Client: What surface does the binder cover on this target, a DUF4440 domain-containing protein from Bacteroidota?

Target sequence: MRFVLYLILLTAPLTALRAQQPETAIKALLEQQIKGWNQGNLETFMQTYWQSDSLVFIGKHGPTYGWQKTLDRYKQSYPDTAAMGKLNFNLLEIRPLSSEVYFVVGKWHLQRTAGDMEGHFTLIIKKIKGAWKIIADHSS

Starting binder sequence: MSSSLAELLRSYDPEAFIKFYRENTADDDDIDDEDLRSKYAFLRVLYDVMEEDDDDDGSQFAKNLAYIFNAVARDS

This is the structural model for those sequences.
Amino acid sequence: MRFVLYLILLTAPLTALRAQQPETAIKALLEQQIKGWNQGNLETFMQTYWQSDSLVFIGKHGPTYGWQKTLDRYKQSYPDTAAMGKLNFNLLEIRPLSSEVYFVVGKWHLQRTAGDMEGHFTLIIKKIKGAWKIIADHSS
Amino acid sequence: MSSSLAELLRSYDPEAFIKFYRENTADDDDIDDEDLRSKYAFLRVLYDVMEEDDDDDGSQFAKNLAYIFNAVARDS
């Protein structure tokens, strides 16, 4: 018993941070997404999404189902780095729905030479095979 | 009831959802049925995820569902 407590205490800071801070992991996921976008790399941006035919992305033209179709739509809408601009988020709410499911509300902003764009998003983010992934995205 | 959002989502019936939405929003706003089907698609994912993650407090599930319904409605 005492030896188990010492081992747990010696490793607790790292384990506790990883186990007790899903919000930190959610923020890190969204920062990774921003970084991929700002490097002009839609493939890296898309790695934050669930790589599945079951992914749901809802944009201005309605739902797109599946990771590959979503990537293809982004490539059509943002054909070069000038169109992509520079992305930033303002996170308004990060809400746990369970230990492995989060709901996020935020605002996005694109800084672009041709004129800035902005809108809102809502996300469902789930831990899948040990990694947090966006499984549904409703962007206006 | 009976008119609960969870029961409507369980039925896999987007037309019943549209009817529920229009009966439970107080105005004649211009949101079209296609936008409502998009909201339905998002809420279906939430329903499936929450049903699958059965740490069973039906009260908390209903509260989360209602909260997210209102958040998605505000973004129209």

Consultant: It covers a sheet of strands bearing hydrophobic residues such as I58, L97, F103 and I124, along with charged ones such as E93 and K126. The binder lays its third and fourth helices against them. All structures and outcomes here come from computation, not measurement. Each candidate is compared with the template, the best design up to that point.

Client: What does F42->Y do to the starting binder?

Consultant: The predicted effect is neutral, so the template keeps F42. This ring sits on the third helix, among the target's I58, F103, T122, L123, I124 and H138. Tyrosine retains most of that packing and adds hydrogen bonds to T122 and the backbone of L123. Those bonds may only repay the cost of burying a hydroxyl.

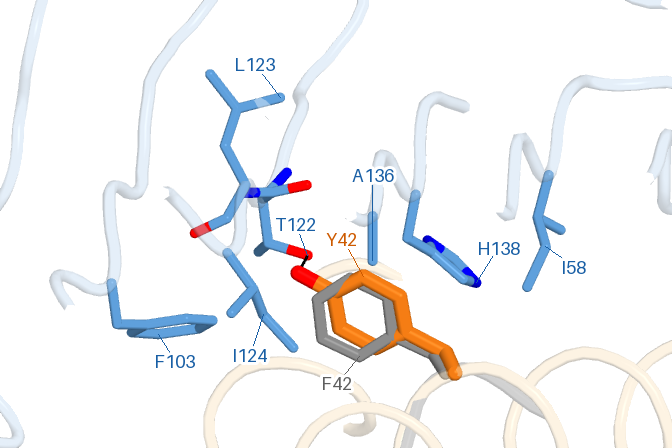
F42->Y beside the target's F103, T122, L123 and I124, with the old side chain gray, the new one orange and target residues blue. Here and below, any dashes link polar atoms that lie close in one sampled model; the description keeps to bonds found in a majority of the models.

Client: And A41->R, next door?

Consultant: Its predicted effect is negative, and alanine stays. A41 only grazes the target's I58 and Y65. Arginine rests against Y65, but the binder's Y67 loses its hydrogen bond to the target's E93. A long, charged side chain probably suits this greasy patch poorly.

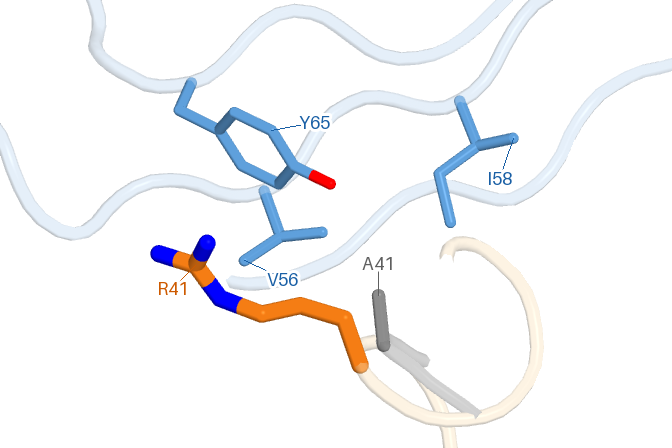
A41->R with the target's V56, I58 and Y65.

Client: How does Y67->K fare on the fourth helix?

Consultant: The predicted effect is negative, so Y67 remains. Besides bonding to the target's E93, it lies against R95 and F103. The lysine candidate cannot be placed reliably on the target. Lysine could in principle pair with E93, but it lacks the ring's broad surface and may be repelled by R95.

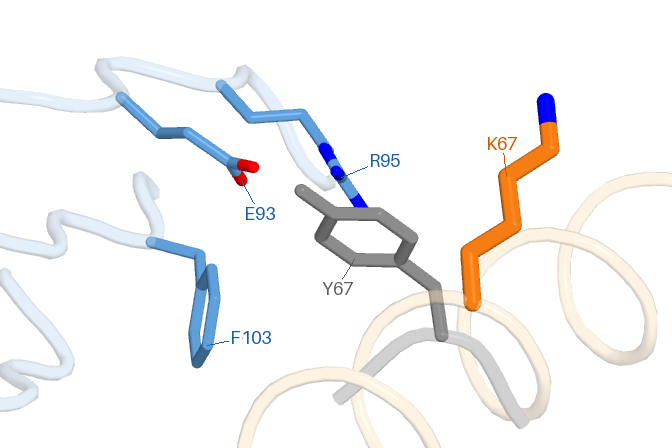
Y67->K with the target's E93, R95 and F103.

Client: What about M50->F?

Consultant: This candidate has a neutral predicted effect and is set aside. Methionine on the third helix touches the target's L97, and so does phenylalanine. The ring finds no new partner, which suggests that either hydrophobic side chain serves.

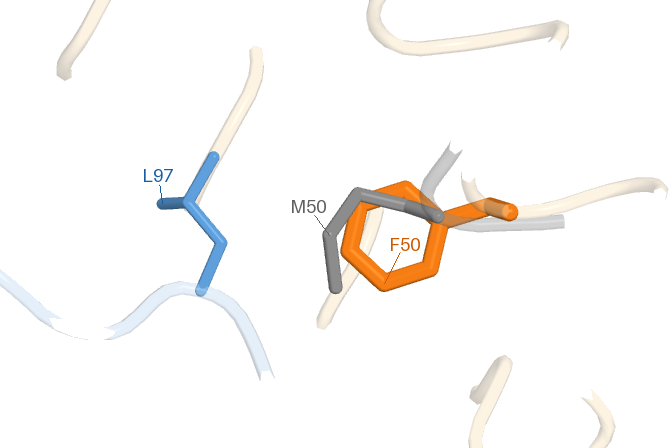
M50->F next to the target's L97.

Client: Suppose F42->Y is combined with L46->W?

Consultant: For the pair, the predicted effect is negative, and neither is kept. In the template, F42 is well surrounded while L46 just brushes the target's L97 and I124. With both edits, the binding arrangement becomes uncertain. Since F42->Y alone is tolerated, suspicion falls on tryptophan, which may be too bulky here, at least alongside tyrosine.

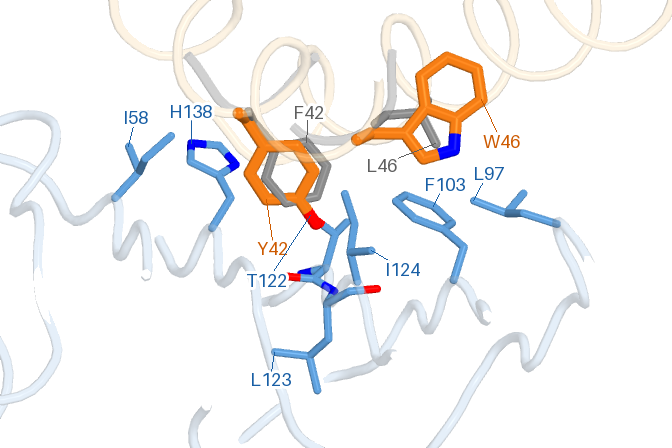
F42->Y and L46->W with target residues including I58, L97, F103 and I124.

Client: What happens with F42->W alone?

Consultant: The predicted effect is negative, leaving the template unchanged. Phenylalanine nestles against the target's F103, T122, I124 and H138, whereas the tryptophan candidate has no dependable placement. I infer that the site accommodates a six-membered ring better than a wider, fused one.

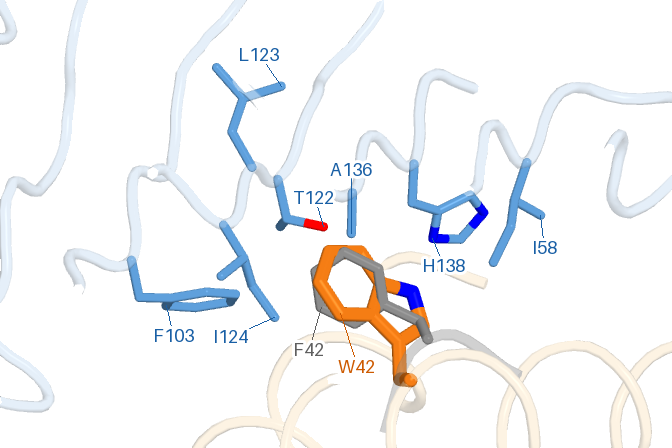
F42->W among the target's I58, F103, T122, I124 and H138.

Client: And D75->Y, at the end of the fourth helix?

Consultant: Here the predicted effect is positive, and this candidate becomes the template. Aspartate makes only glancing contact with the target's T122, while tyrosine reaches L92, V105 and H120. The gain plausibly comes from covering a largely nonpolar patch that a short, charged side chain leaves unused.

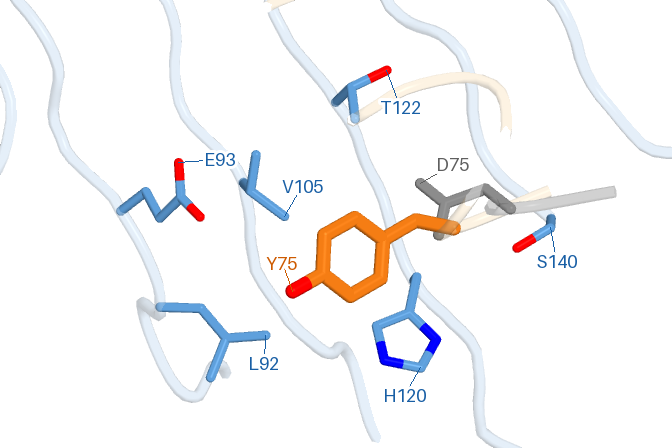
D75->Y with the target's L92, V105, H120 and T122.

Client: How does F42->H compare with that template?

Consultant: The predicted effect is strongly negative, so F42 stays. Phenylalanine's contacts with the target's F103, L123, I124 and A136 give way to a complex too uncertain to describe. Histidine is aromatic too, but smaller and much more polar, so it probably fills this hydrophobic site badly.

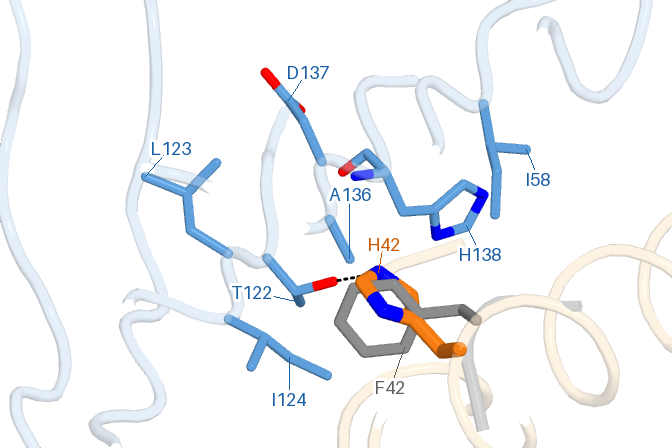
F42->H among the target's T122, L123, I124, A136 and H138.

Client: What comes of A41->V?

Consultant: A positive predicted effect puts V41 into the template alongside Y75. Where alanine merely skims the target's I58 and Y65, valine sits against both. Taken with the arginine candidate, this suggests that the patch rewards a little more bulk if it is compact and nonpolar.

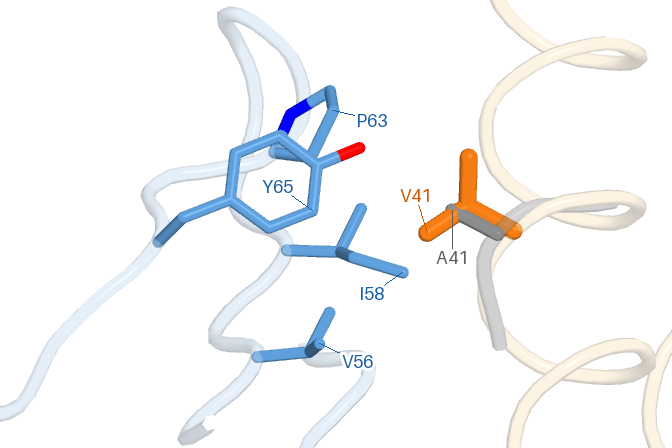
A41->V with the target's V56, I58, P63 and Y65.

Client: What about A71->G, within the fourth helix?

Consultant: Its predicted effect is strongly negative, and it is dropped. Alanine's methyl group meets the target's F103, while glycine keeps no lasting contact. A new hydrogen bond from the binder's N64 to the backbone of the target's L97 does not compensate. Glycine likely leaves a gap over F103 and may also loosen the helix.

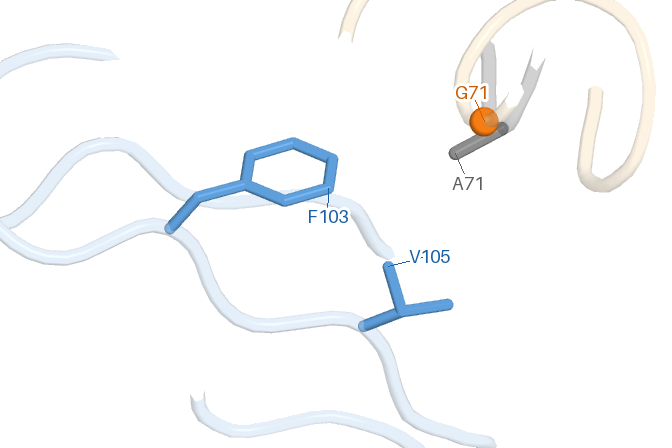
A71->G with the target's F103 and V105.

Client: And I68->V together with A71->Q?

Consultant: Their joint predicted effect is positive, and the template takes both. Valine keeps isoleucine's contacts with the target's L97 and F103, and glutamine touches F103 as alanine does. Elsewhere, the binder's V49 gains contact with the target's K126 and I135, and its D55 forms a hydrogen bond to the target's S99. The binder's E52 loses its salt bridge to K126. The binder may settle a little differently, but neither edit can be credited separately.

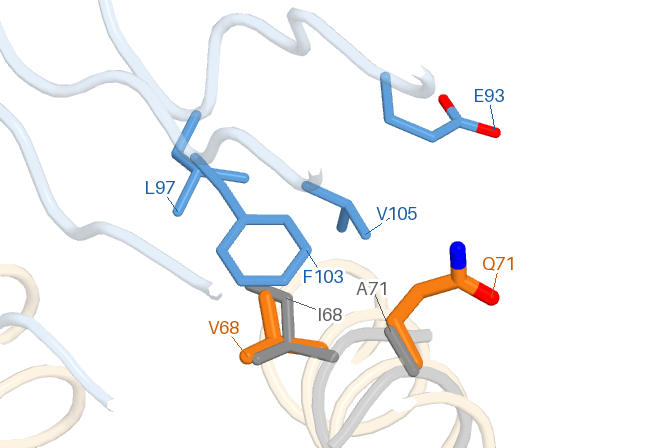
I68->V and A71->Q with the target's E93, L97, F103 and V105.

Client: What does D56->L do in the loop between those helices?

Consultant: The predicted effect is positive, so L56 joins the template. Aspartate has no consistent partner on the target, whereas leucine leans on S98, although the binder's M50 loses touch with the target's L97 and V101. Extra contact at the rim may help, as may removing a charge from a very acidic loop.

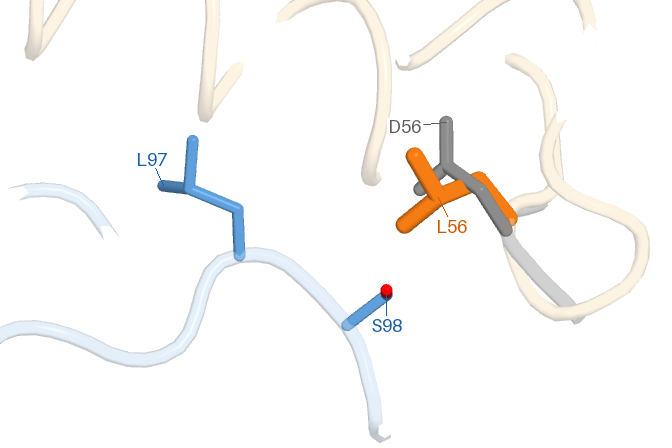
D56->L with the target's L97 and S98.

Client: How does F42->Y behave in this template?

Consultant: Again the predicted effect is neutral, and phenylalanine is retained. Tyrosine adds hydrogen bonds to the target's T122 and the L123 backbone and touches I58, but gives up F103. The binder's K39 gains a bond to the target's H138, while its V41, V45 and V68 lose contact with the target's I58, I124 and L97, respectively. The gains and losses seem to cancel.

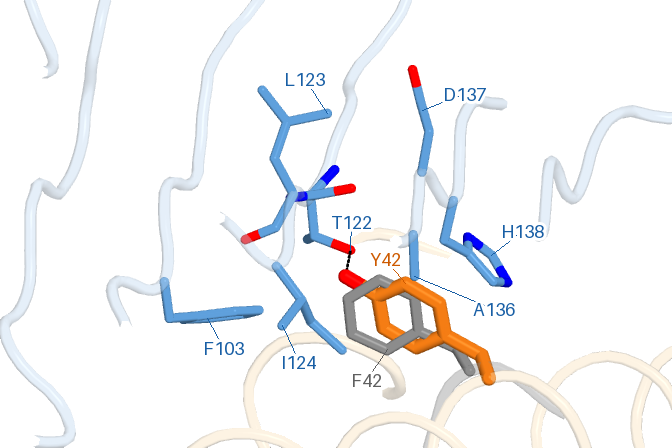
F42->Y among the target's F103, T122, L123, I124 and H138.

Client: And A6->R, on the first helix?

Consultant: With a neutral predicted effect, it is not adopted. Neither alanine nor arginine engages the target from this position, which is presumably too remote for the added charge to matter.

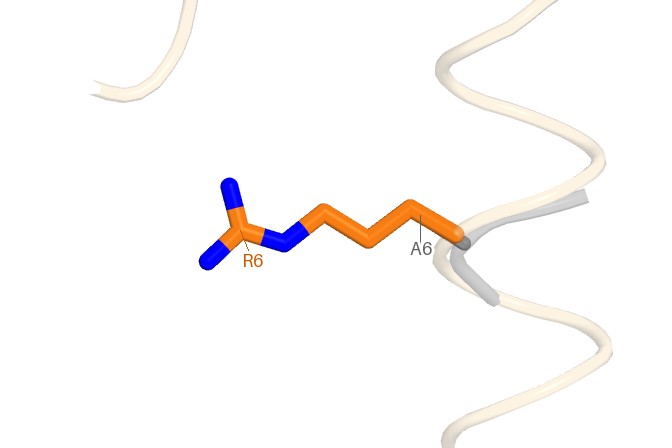
A6->R, with no target residue near enough to be drawn.

Client: What about Q71->R?

Consultant: The predicted effect is neutral, so the template keeps Q71. Glutamine touches the target's F103, and arginine preserves that contact while adding V105 and a salt bridge to E93. The richer contacts bring no clear benefit, perhaps because ordering a flexible side chain and stripping water from the charges offsets them.

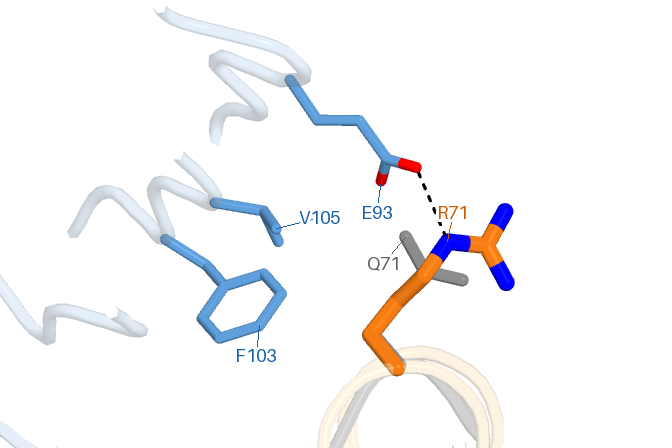
Q71->R with the target's E93, F103 and V105.

Client: How does E52->D turn out?

Consultant: Its predicted effect is neutral, and E52 stays. At the end of the third helix, glutamate now has only a marginal contact with the target's K126, and the shorter aspartate has none that persists. There is apparently little to lose.

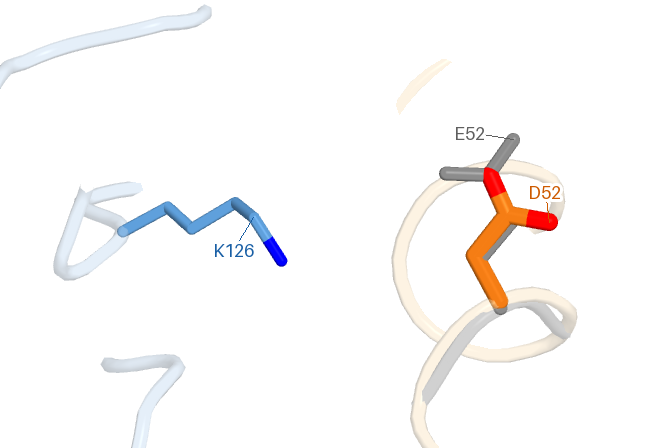
E52->D near the target's K126.

Client: Which design comes out best overall?

Consultant: It is the template carrying A41->V, D56->L, I68->V, A71->Q and D75->Y. Its predicted binding is far better than that of the starting binder, and its interface is modelled with confidence.

Final binder sequence: MSSSLAELLRSYDPEAFIKFYRENTADDDDIDDEDLRSKYVFLRVLYDVMEEDDDLDGSQFAKNLAYVFNQVARYS

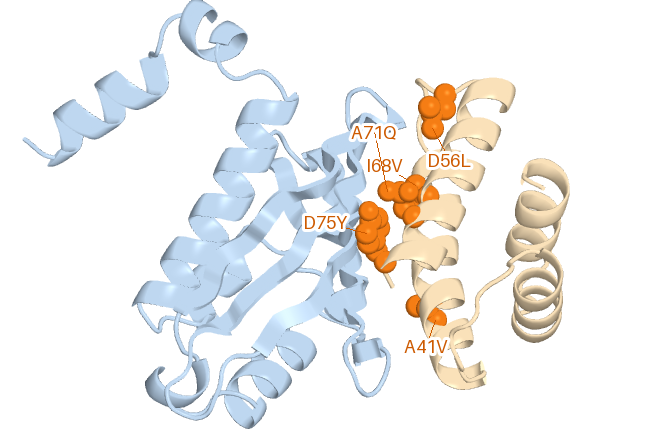
The whole final complex, with the target pale blue, the binder pale orange and side chains that differ from the start shown as orange spheres.

Client: So what does this target want from a binder?

Consultant: The predictions favor a hydrophobic core built on the binder's F42, set against the target's F103, T122, I124 and H138, with tyrosine an even substitute. Around it, compact nonpolar side chains suit the third helix: V41 against the target's I58, P63 and Y65, V45 and L46 against I124, and V49 against V101 and I135.

On the fourth helix, they favor Y67 lying over the target's R95 and F103 and bonding to E93, and an aliphatic residue at 68 against L97 and F103. Position 71 needs a side chain that reaches F103, with some freedom in its kind. Tyrosine at 75 covers the target's L92, V105 and H120, and leucine at loop position 56 meets the target's S98.

The edits to avoid, on these predictions, are histidine at 42 and glycine at 71 above all, then tryptophan at 42 and probably at 46, arginine at 41 and lysine at 67. Added hydrogen bonds or a salt bridge do not by themselves secure a predicted gain here, while the single edits that help all give the target more nonpolar surface to touch.